The target is farnesoic acid O-methyltransferase from hard ticks (Ixodidae).

Target sequence: MIGTCPVVSNFPKRARNASKVLVSSRNCLAVSQYRPPCHWVLCHGESIPPNAVPGGEDKGGRAMFVARAVHEGDVIPGKVVPSRGFCYVPYKKEEHCYKDYQVLVSDGASLAWLPSSGGDVPSGAIQGGVTSSGEPLYIGRARHEGNLTVGKFHPSHKTVYVPFGGVEYGYSQYEILVCETINF

Starting binder: MKVRWITPNEFLLVVGENVAYVWIEFEEGMVRAFVQEKGSKSFKMYEVPEEKLDEFLEALIEKLESN

In silico complex, binder last:
Amino acid sequence: MIGTCPVVSNFPKRARNASKVLVSSRNCLAVSQYRPPCHWVLCHGESIPPNAVPGGEDKGGRAMFVARAVHEGDVIPGKVVPSRGFCYVPYKKEEHCYKDYQVLVSDGASLAWLPSSGGDVPSGAIQGGVTSSGEPLYIGRARHEGNLTVGKFHPSHKTVYVPFGGVEYGYSQYEILVCETINF
Amino acid sequence: MKVRWITPNEFLLVVGENVAYVWIEFEEGMVRAFVQEKGSKSFKMYEVPEEKLDEFLEALIEKLESN
Repeated sequence: MIGTCPVVSNFPKRARNASKVLVSSRNCLAVSQYRPPCHWVLCHGESIPPNAVPGGEDKGGRAMFVARAVHEGDVIPGKVVPSRGFCYVPYKKEEHCYKDYQVLVSDGASLAWLPSSGGDVPSGAIQGGVTSSGEPLYIGRARHEGNLTVGKFHPSHKTVYVPFGGVEYGYSQYEILVCETINF
Repeated sequence: MKVRWITPNEFLLVVGENVAYVWIEFEEGMVRAFVQEKGSKSFKMYEVPEEKLDEFLEALIEKLESN
């Protein structure tokens, strides 16, 4: 997959400016040949791509993978279990599920899960989402009742939230997915 | 209206309370756009000629402004 360049609109007027944003995006995409070692892939249902990044497992040892879905205008890190065909994400005390989601895939990335607490964003943390108000969300996990469960790290809340059983659970001790420093 | 870039090929369009997630892929003069509006459970996929992409996004922004 051919990578893309960041594009920032320089036309902050109230008027509709989609064409100017997209001219910038198109010019950036046309010159980019970068393929990042870790990237997101659109998925539907049970169709999980090869090289999906594992993030945890349930009590029975069934693997789950790092995913994200769009909910209520937020892009939210969460989990997918391939046999279920849904991405599960935590939001406002609830677990939500989506059949249309993205999965994190790795093509040679050096990834690690860093034990953490306190809300600081570790060097190399992979941004997995964003709130509709613009706060970056990162990929976290915590053990919930024996299940190593992937969810969102919300730095301003100093919390990793994980989706489980219809509920959003918060943990102040957690792990954060990072790309190791030699690749930054 | 605000544009919140996530990666070079995906962004949020934010118009008041209305939000659309947009993922764009360029393929040989065509664009495949995946759109998920706030409240929707699914992507809607659009294939447009690259030269029509601006018109497509203007229409999407207008839809968000009118809701």

All structures and effects on binding here are computed, judged from predicted interfaces rather than measured.

## Variant 1

The binder substitutions F43Y, L53F and E58D are predicted to be helpful and are carried forward. In a loop, Y43 retains the contacts with target L42 and D100, and its hydroxyl adds a hydrogen bond to Q102. In the helix, F53 still lies against target L22, while D58 hydrogen-bonds to the A15 backbone. The new polar contacts may help, but no substitution is isolated.

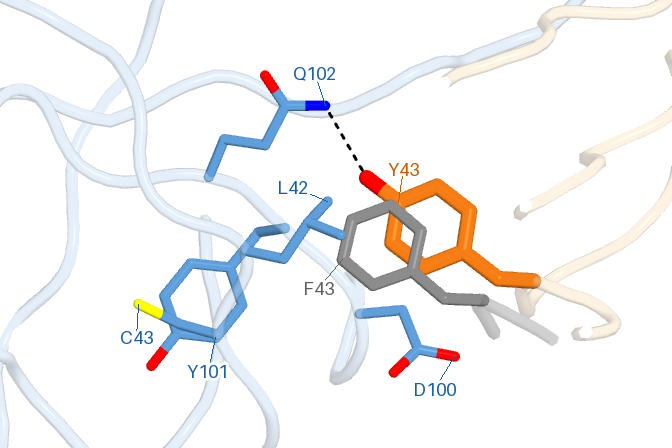
F43Y near target L42, D100 and Q102, with the old side chain gray, the new one orange and target residues blue. In every panel, a dashed line is a polar contact in that particular model; the text goes by what most predictions agree on, which may be fewer bonds.

## Variant 2

With V14Y, Q36D and K41F, the binder comes out far behind in the prediction. It adopts another pose: strand residue 36 leaves target V70 for L42, and loop residue 41 abandons C97 and Y98 for the region around I48. Y14, on a strand, only grazes the target. Losing the glutamine and lysine contacts may unseat the sheet.

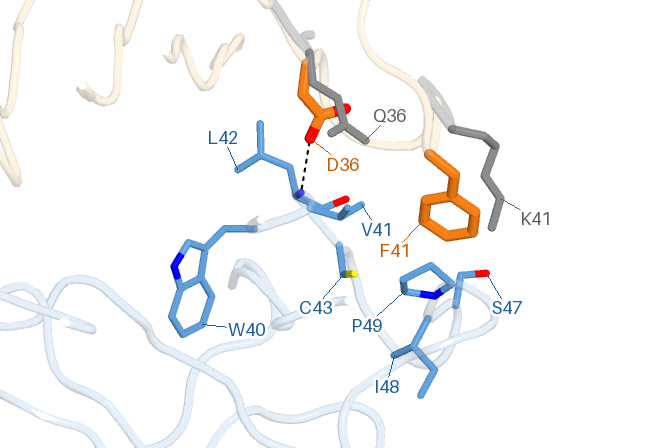
K41F and Q36D near target L42, I48 and P49, with the old binder laid onto the new pose.

## Variant 3

I61L, in the binder helix, is predicted to be neutral, so I61 stays. Either isomer rests against target R14, suggesting some latitude in shape, although binder E62 loses its salt bridge to that arginine.

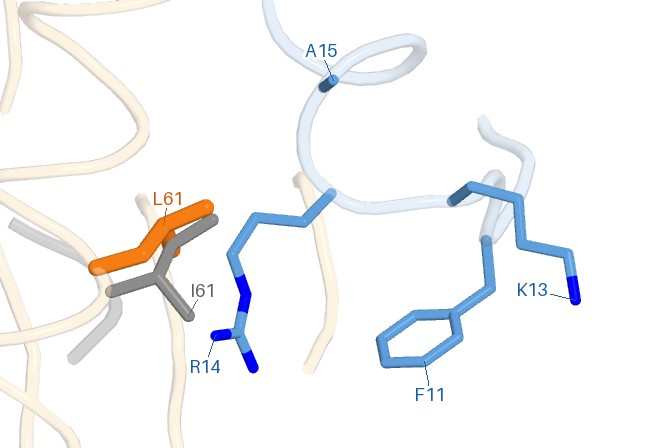
I61L near target R14 and A15.

## Variant 4

V3L, K38N and Y43S together are computed to be strongly unfavorable. No reliable pose emerges. Previously, strand residue V3 touched target F11, loop residue K38 touched E72, and Y43 covered L42 and D100. Serine cannot replace a ring's packing surface, which is one plausible cause.

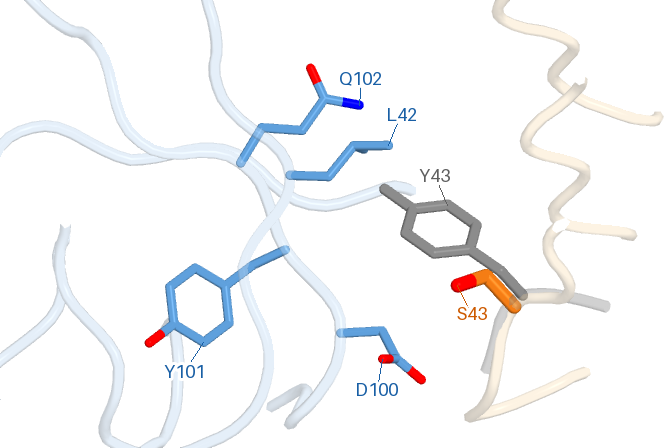
Y43S near target L42, D100 and Q102.

## Variant 5

R4Y, on the binder's first strand, is expected to enhance affinity and joins the best design so far. Tyrosine gives up arginine's hydrogen bond to the target S132 backbone but keeps the one to S133, still lying on S133 and G134. Binder I6 also reaches target V75. A flat, less flexible side chain may suit this surface of small residues.

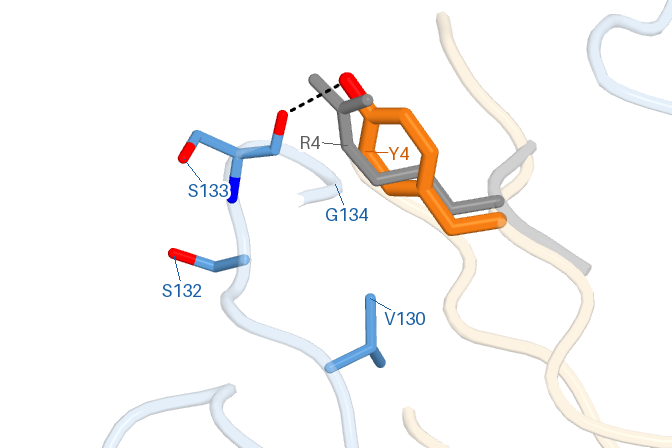
R4Y near target S132, S133 and G134.

## Variant 6

The combination V3I, W5L, L12V and Y43A is predicted to be very harmful. The binder's placement becomes uncertain. On the strands, V3 had touched target F11, W5 had met V8 and V21, and L12 had met V130. Several hydrophobic side chains shrink at once, and the ring at 43 is again removed, so the cause remains open.

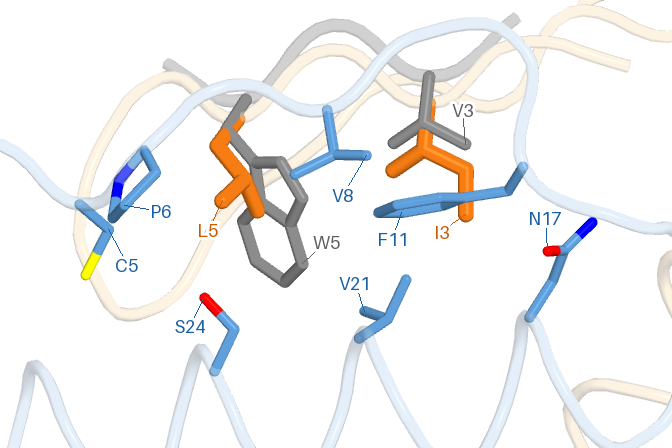
W5L and V3I near target V8, F11 and V21.

## Variant 7

Y4F, Y21L and I24R, all on binder strands, are expected to reduce affinity sharply. The pose shifts, and R24 meets target L29. F4 still lies on target S133 and G134, and L21 on V70 and V75, but their respective hydrogen bonds to S133 and Q102 vanish. The tyrosine hydroxyls may help hold the sheet in place, though the added charge could also matter.

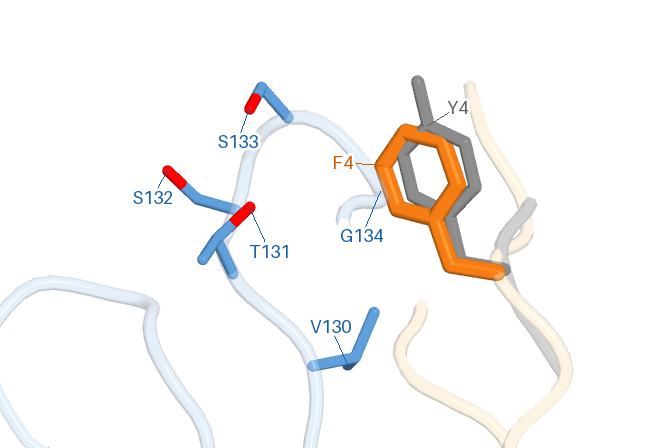
Y4F near target S132, S133 and G134.

## Variant 8

W5S, N9L, F53W and D54F come out level in the prediction and are not kept. Strand residue 5 loses its grip on target V8 and V21, and loop residue L9 has no lasting contact. In the helix, W53 stays on target L22, while F54 trades a hydrogen bond to S19 for packing that reaches V8, F11 and V23. That hydrophobic gain may offset the missing W5.

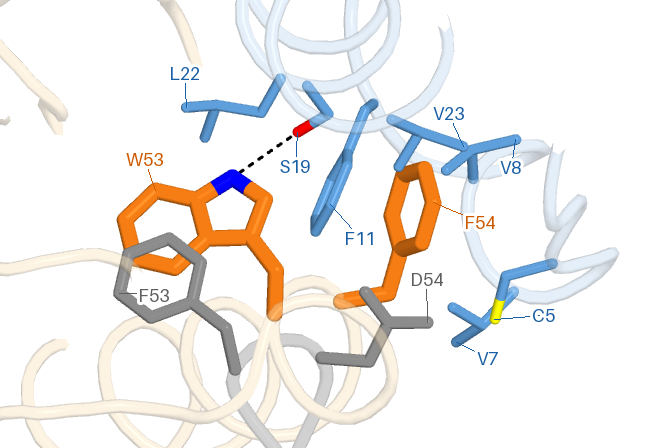
D54F and F53W near target V8, F11, S19, L22 and V23.

## Variant 9

Shortening a binder strand residue with E10D is predicted to be harmless, with no gain, so E10 remains. Both acids form a salt bridge with target R68, suggesting that either length delivers the charge.

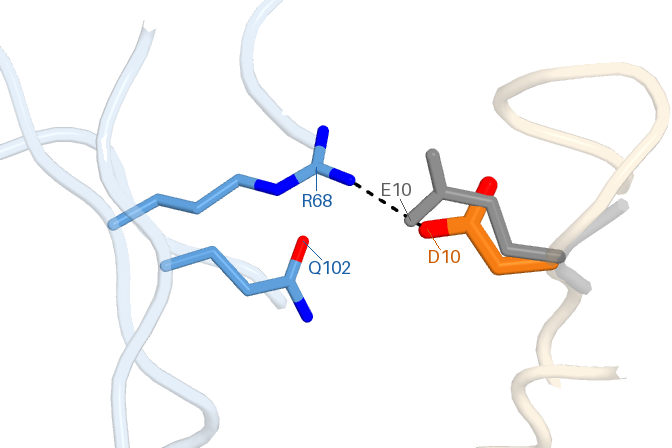
E10D near target R68 and Q102.

## Variant 10

The computed effect of W23Y, K38R and D58L is neutral, and they are set aside. Strand residue Y23 keeps target L42 and Q102 and hydrogen-bonds to the W40 backbone. Loop residue R38 adds a salt bridge to target E72, while helix residue L58 swaps its hydrogen bond to A15 for packing on F11. The extra polar contacts bring no net benefit.

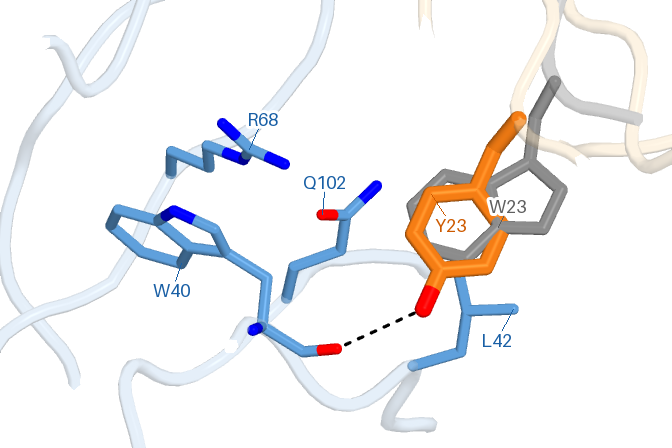
W23Y near target W40, L42 and Q102.

## Variant 11

D54V, in the binder helix, is expected to leave affinity about the same and is not retained. Valine loses the hydrogen bond to the target S19 backbone and settles against A15 and A18 as the pose shifts. That bond appears dispensable.

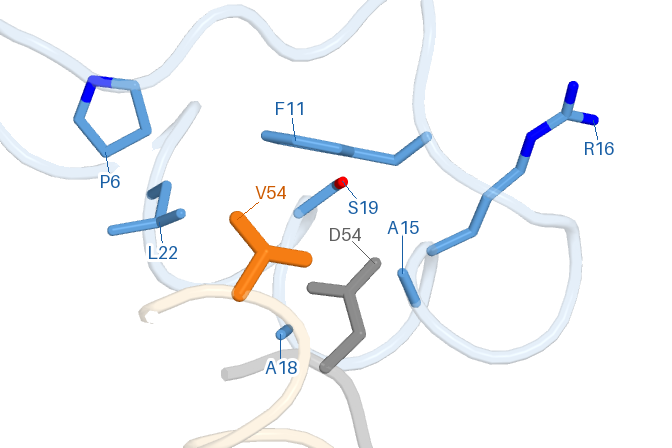
D54V near target A15, A18 and S19.

## Variant 12

V3I, V31I and K41L are predicted to be highly deleterious. The binder docks differently. On the strands, I3 still touches target F11, but residue 31 leaves L22. Leucine at 41 lacks the amine that can donate a hydrogen bond to the target C97 backbone, and contact with Y98 goes too. As in variant 2, replacing K41 accompanies a new pose, making it a suspect.

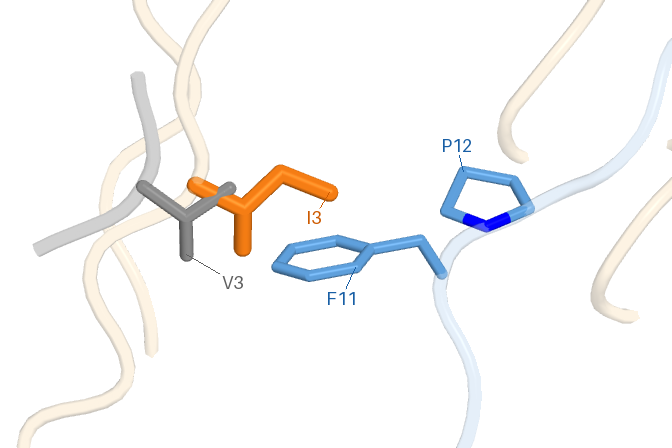
V3I near target F11 and P12, with the old binder laid onto the new pose.

## Variant 13

L57W, in the binder helix, is computed to make little difference, so L57 stays. The indole keeps target A18, reaches V21 and hydrogen-bonds to the R16 backbone, while binder D58 stops packing on A15. The contacts do not explain why the added surface brings no gain.

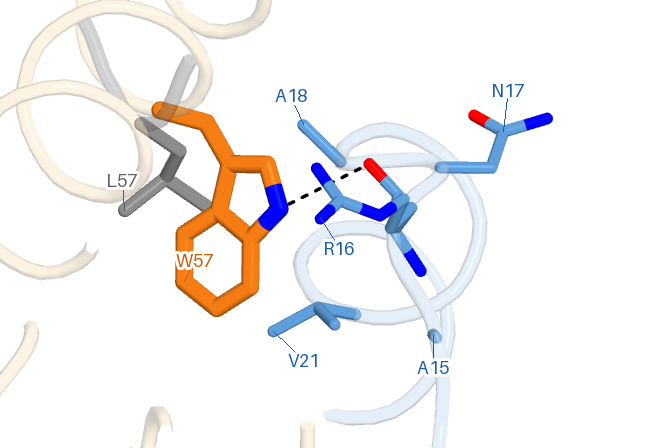
L57W near target R16, A18 and V21.

## Variant 14

W23L, F53L, D58E and E62M come out ahead in the prediction, giving a new best design so far. Strand residue L23 keeps only target L42, releasing W40 and Q102. In the helix, the restored L53 meets target S19 and L22, the restored E58 forms a salt bridge with R14, and M62 brushes R14. The charge pair and smaller side chains may seat the binder better, but their shares cannot be separated.

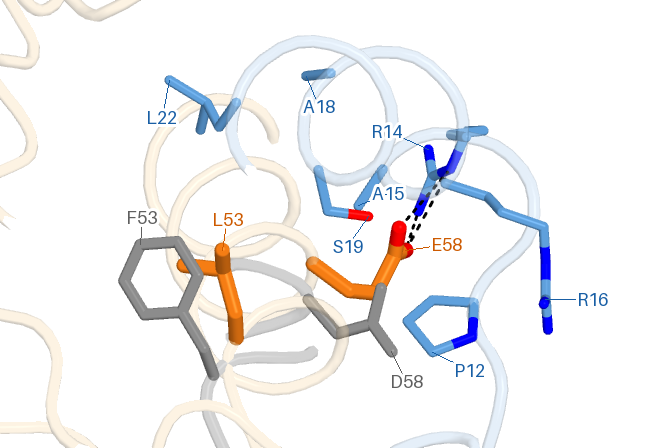
D58E and F53L near target R14, S19 and L22.

## Variant 15

Together, W5F, N9D and E10Q are computed to be markedly unfavorable. In a shifted pose, strand residue F5 leaves target V21 and L22, and loop residue D9 has no steady partner. Q10 reduces the salt bridge with target R68 to a hydrogen bond, and binder E58 parts from R14. Since variants 8 and 9 tolerate replacing W5 or shortening E10, the lost charge at 10 is a reasonable suspect.

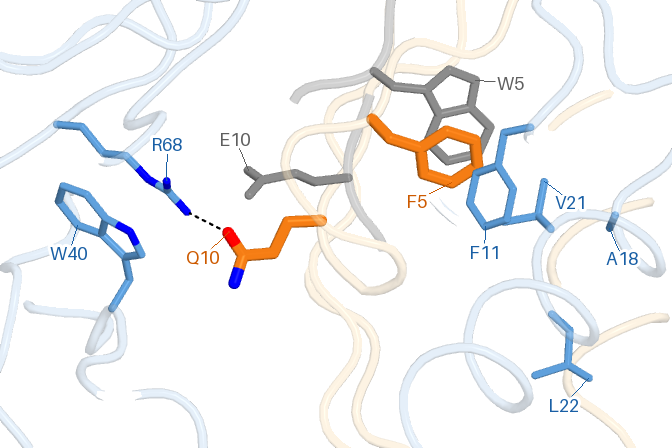
W5F and E10Q near target V21, L22 and R68.

## Variant 16

M62G, late in the binder helix, is predicted to be neutral, and M62 stays. Methionine had only skimmed target R14, and glycine makes no stable contact. The pose shifts and binder E58 loses its salt bridge to R14, so that pair may not be essential.

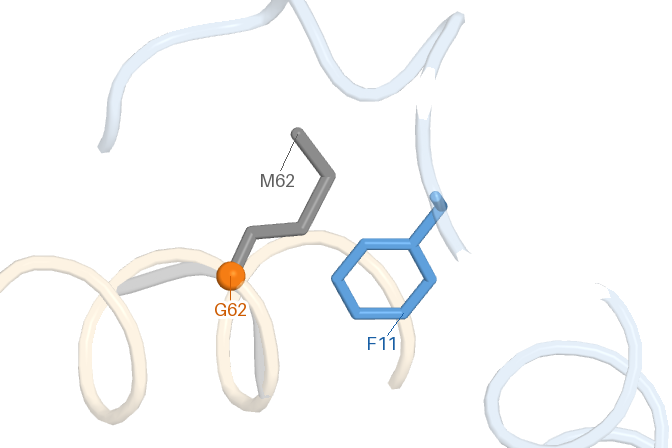
M62G and target F11, with the old binder laid onto the new pose.

## Variant 17

The strand substitutions V19H, F26M and Q36W fall far behind in the prediction. The binder takes another pose, with H19 off target G73 and W36 off V70. Residue 26 leaves target L22, V23 and R26 for R14 and A15. The bulkier side chains may crowd the sheet's contact surface, or the lost phenyl ring may matter.

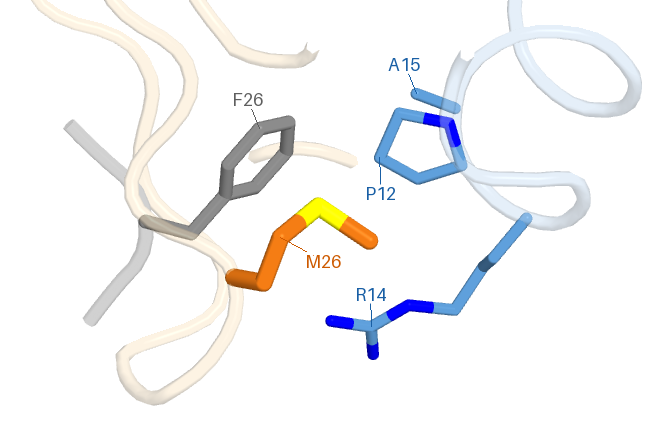
F26M near target R14 and A15, with the old binder laid onto the new pose.

## Final design

The best design overall is variant 14, predicted to be far better than the start, with a confidently modelled interface. Its net substitutions are R4Y, W23L, F43Y and E62M.

Final binder: MKVYWITPNEFLLVVGENVAYVLIEFEEGMVRAFVQEKGSKSYKMYEVPEEKLDEFLEALIMKLESN

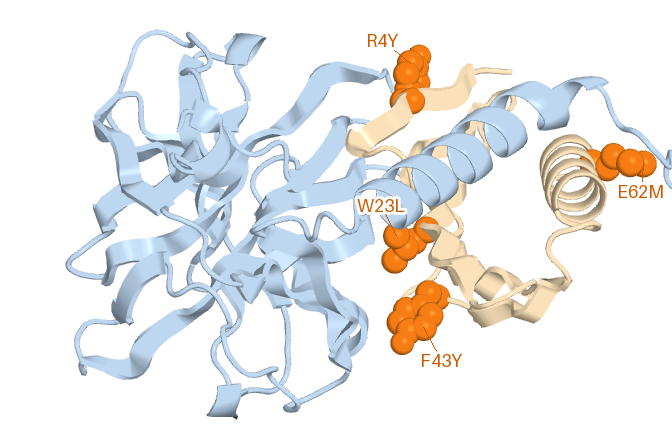
The final complex, with the target pale blue, the binder pale orange and side chains that differ from the start as orange spheres.

## What the target wants

The predictions favor a binder sheet that combines hydrophobic packing with well-placed polar groups. Tyrosine at 4, against target S132 to G134, is the only improvement isolated. Binder I6 and L12 cover target V130, Y21 and Q36 meet V70, and L23, F34 and Y43 gather on L42. The favored polar partners are an acid at 10 for target R68 and lysine at 41 for the C97 backbone.

Target L22 takes hydrophobic side chains from binder W5, F11, I24, F26 and L53. Glutamates at 50, 58 and 65 pair with target R26 or R14. Helix positions 54, 57, 61 and 62 each tolerate a substitution without predicted gain.

The predictions argue against small residues at 43, hydrophobic ones at 41, an uncharged residue at 10, stripping the hydroxyls from 4 and 21, and replacing V3 or Q36. Each warning comes from combined substitutions, so none is established for a single position.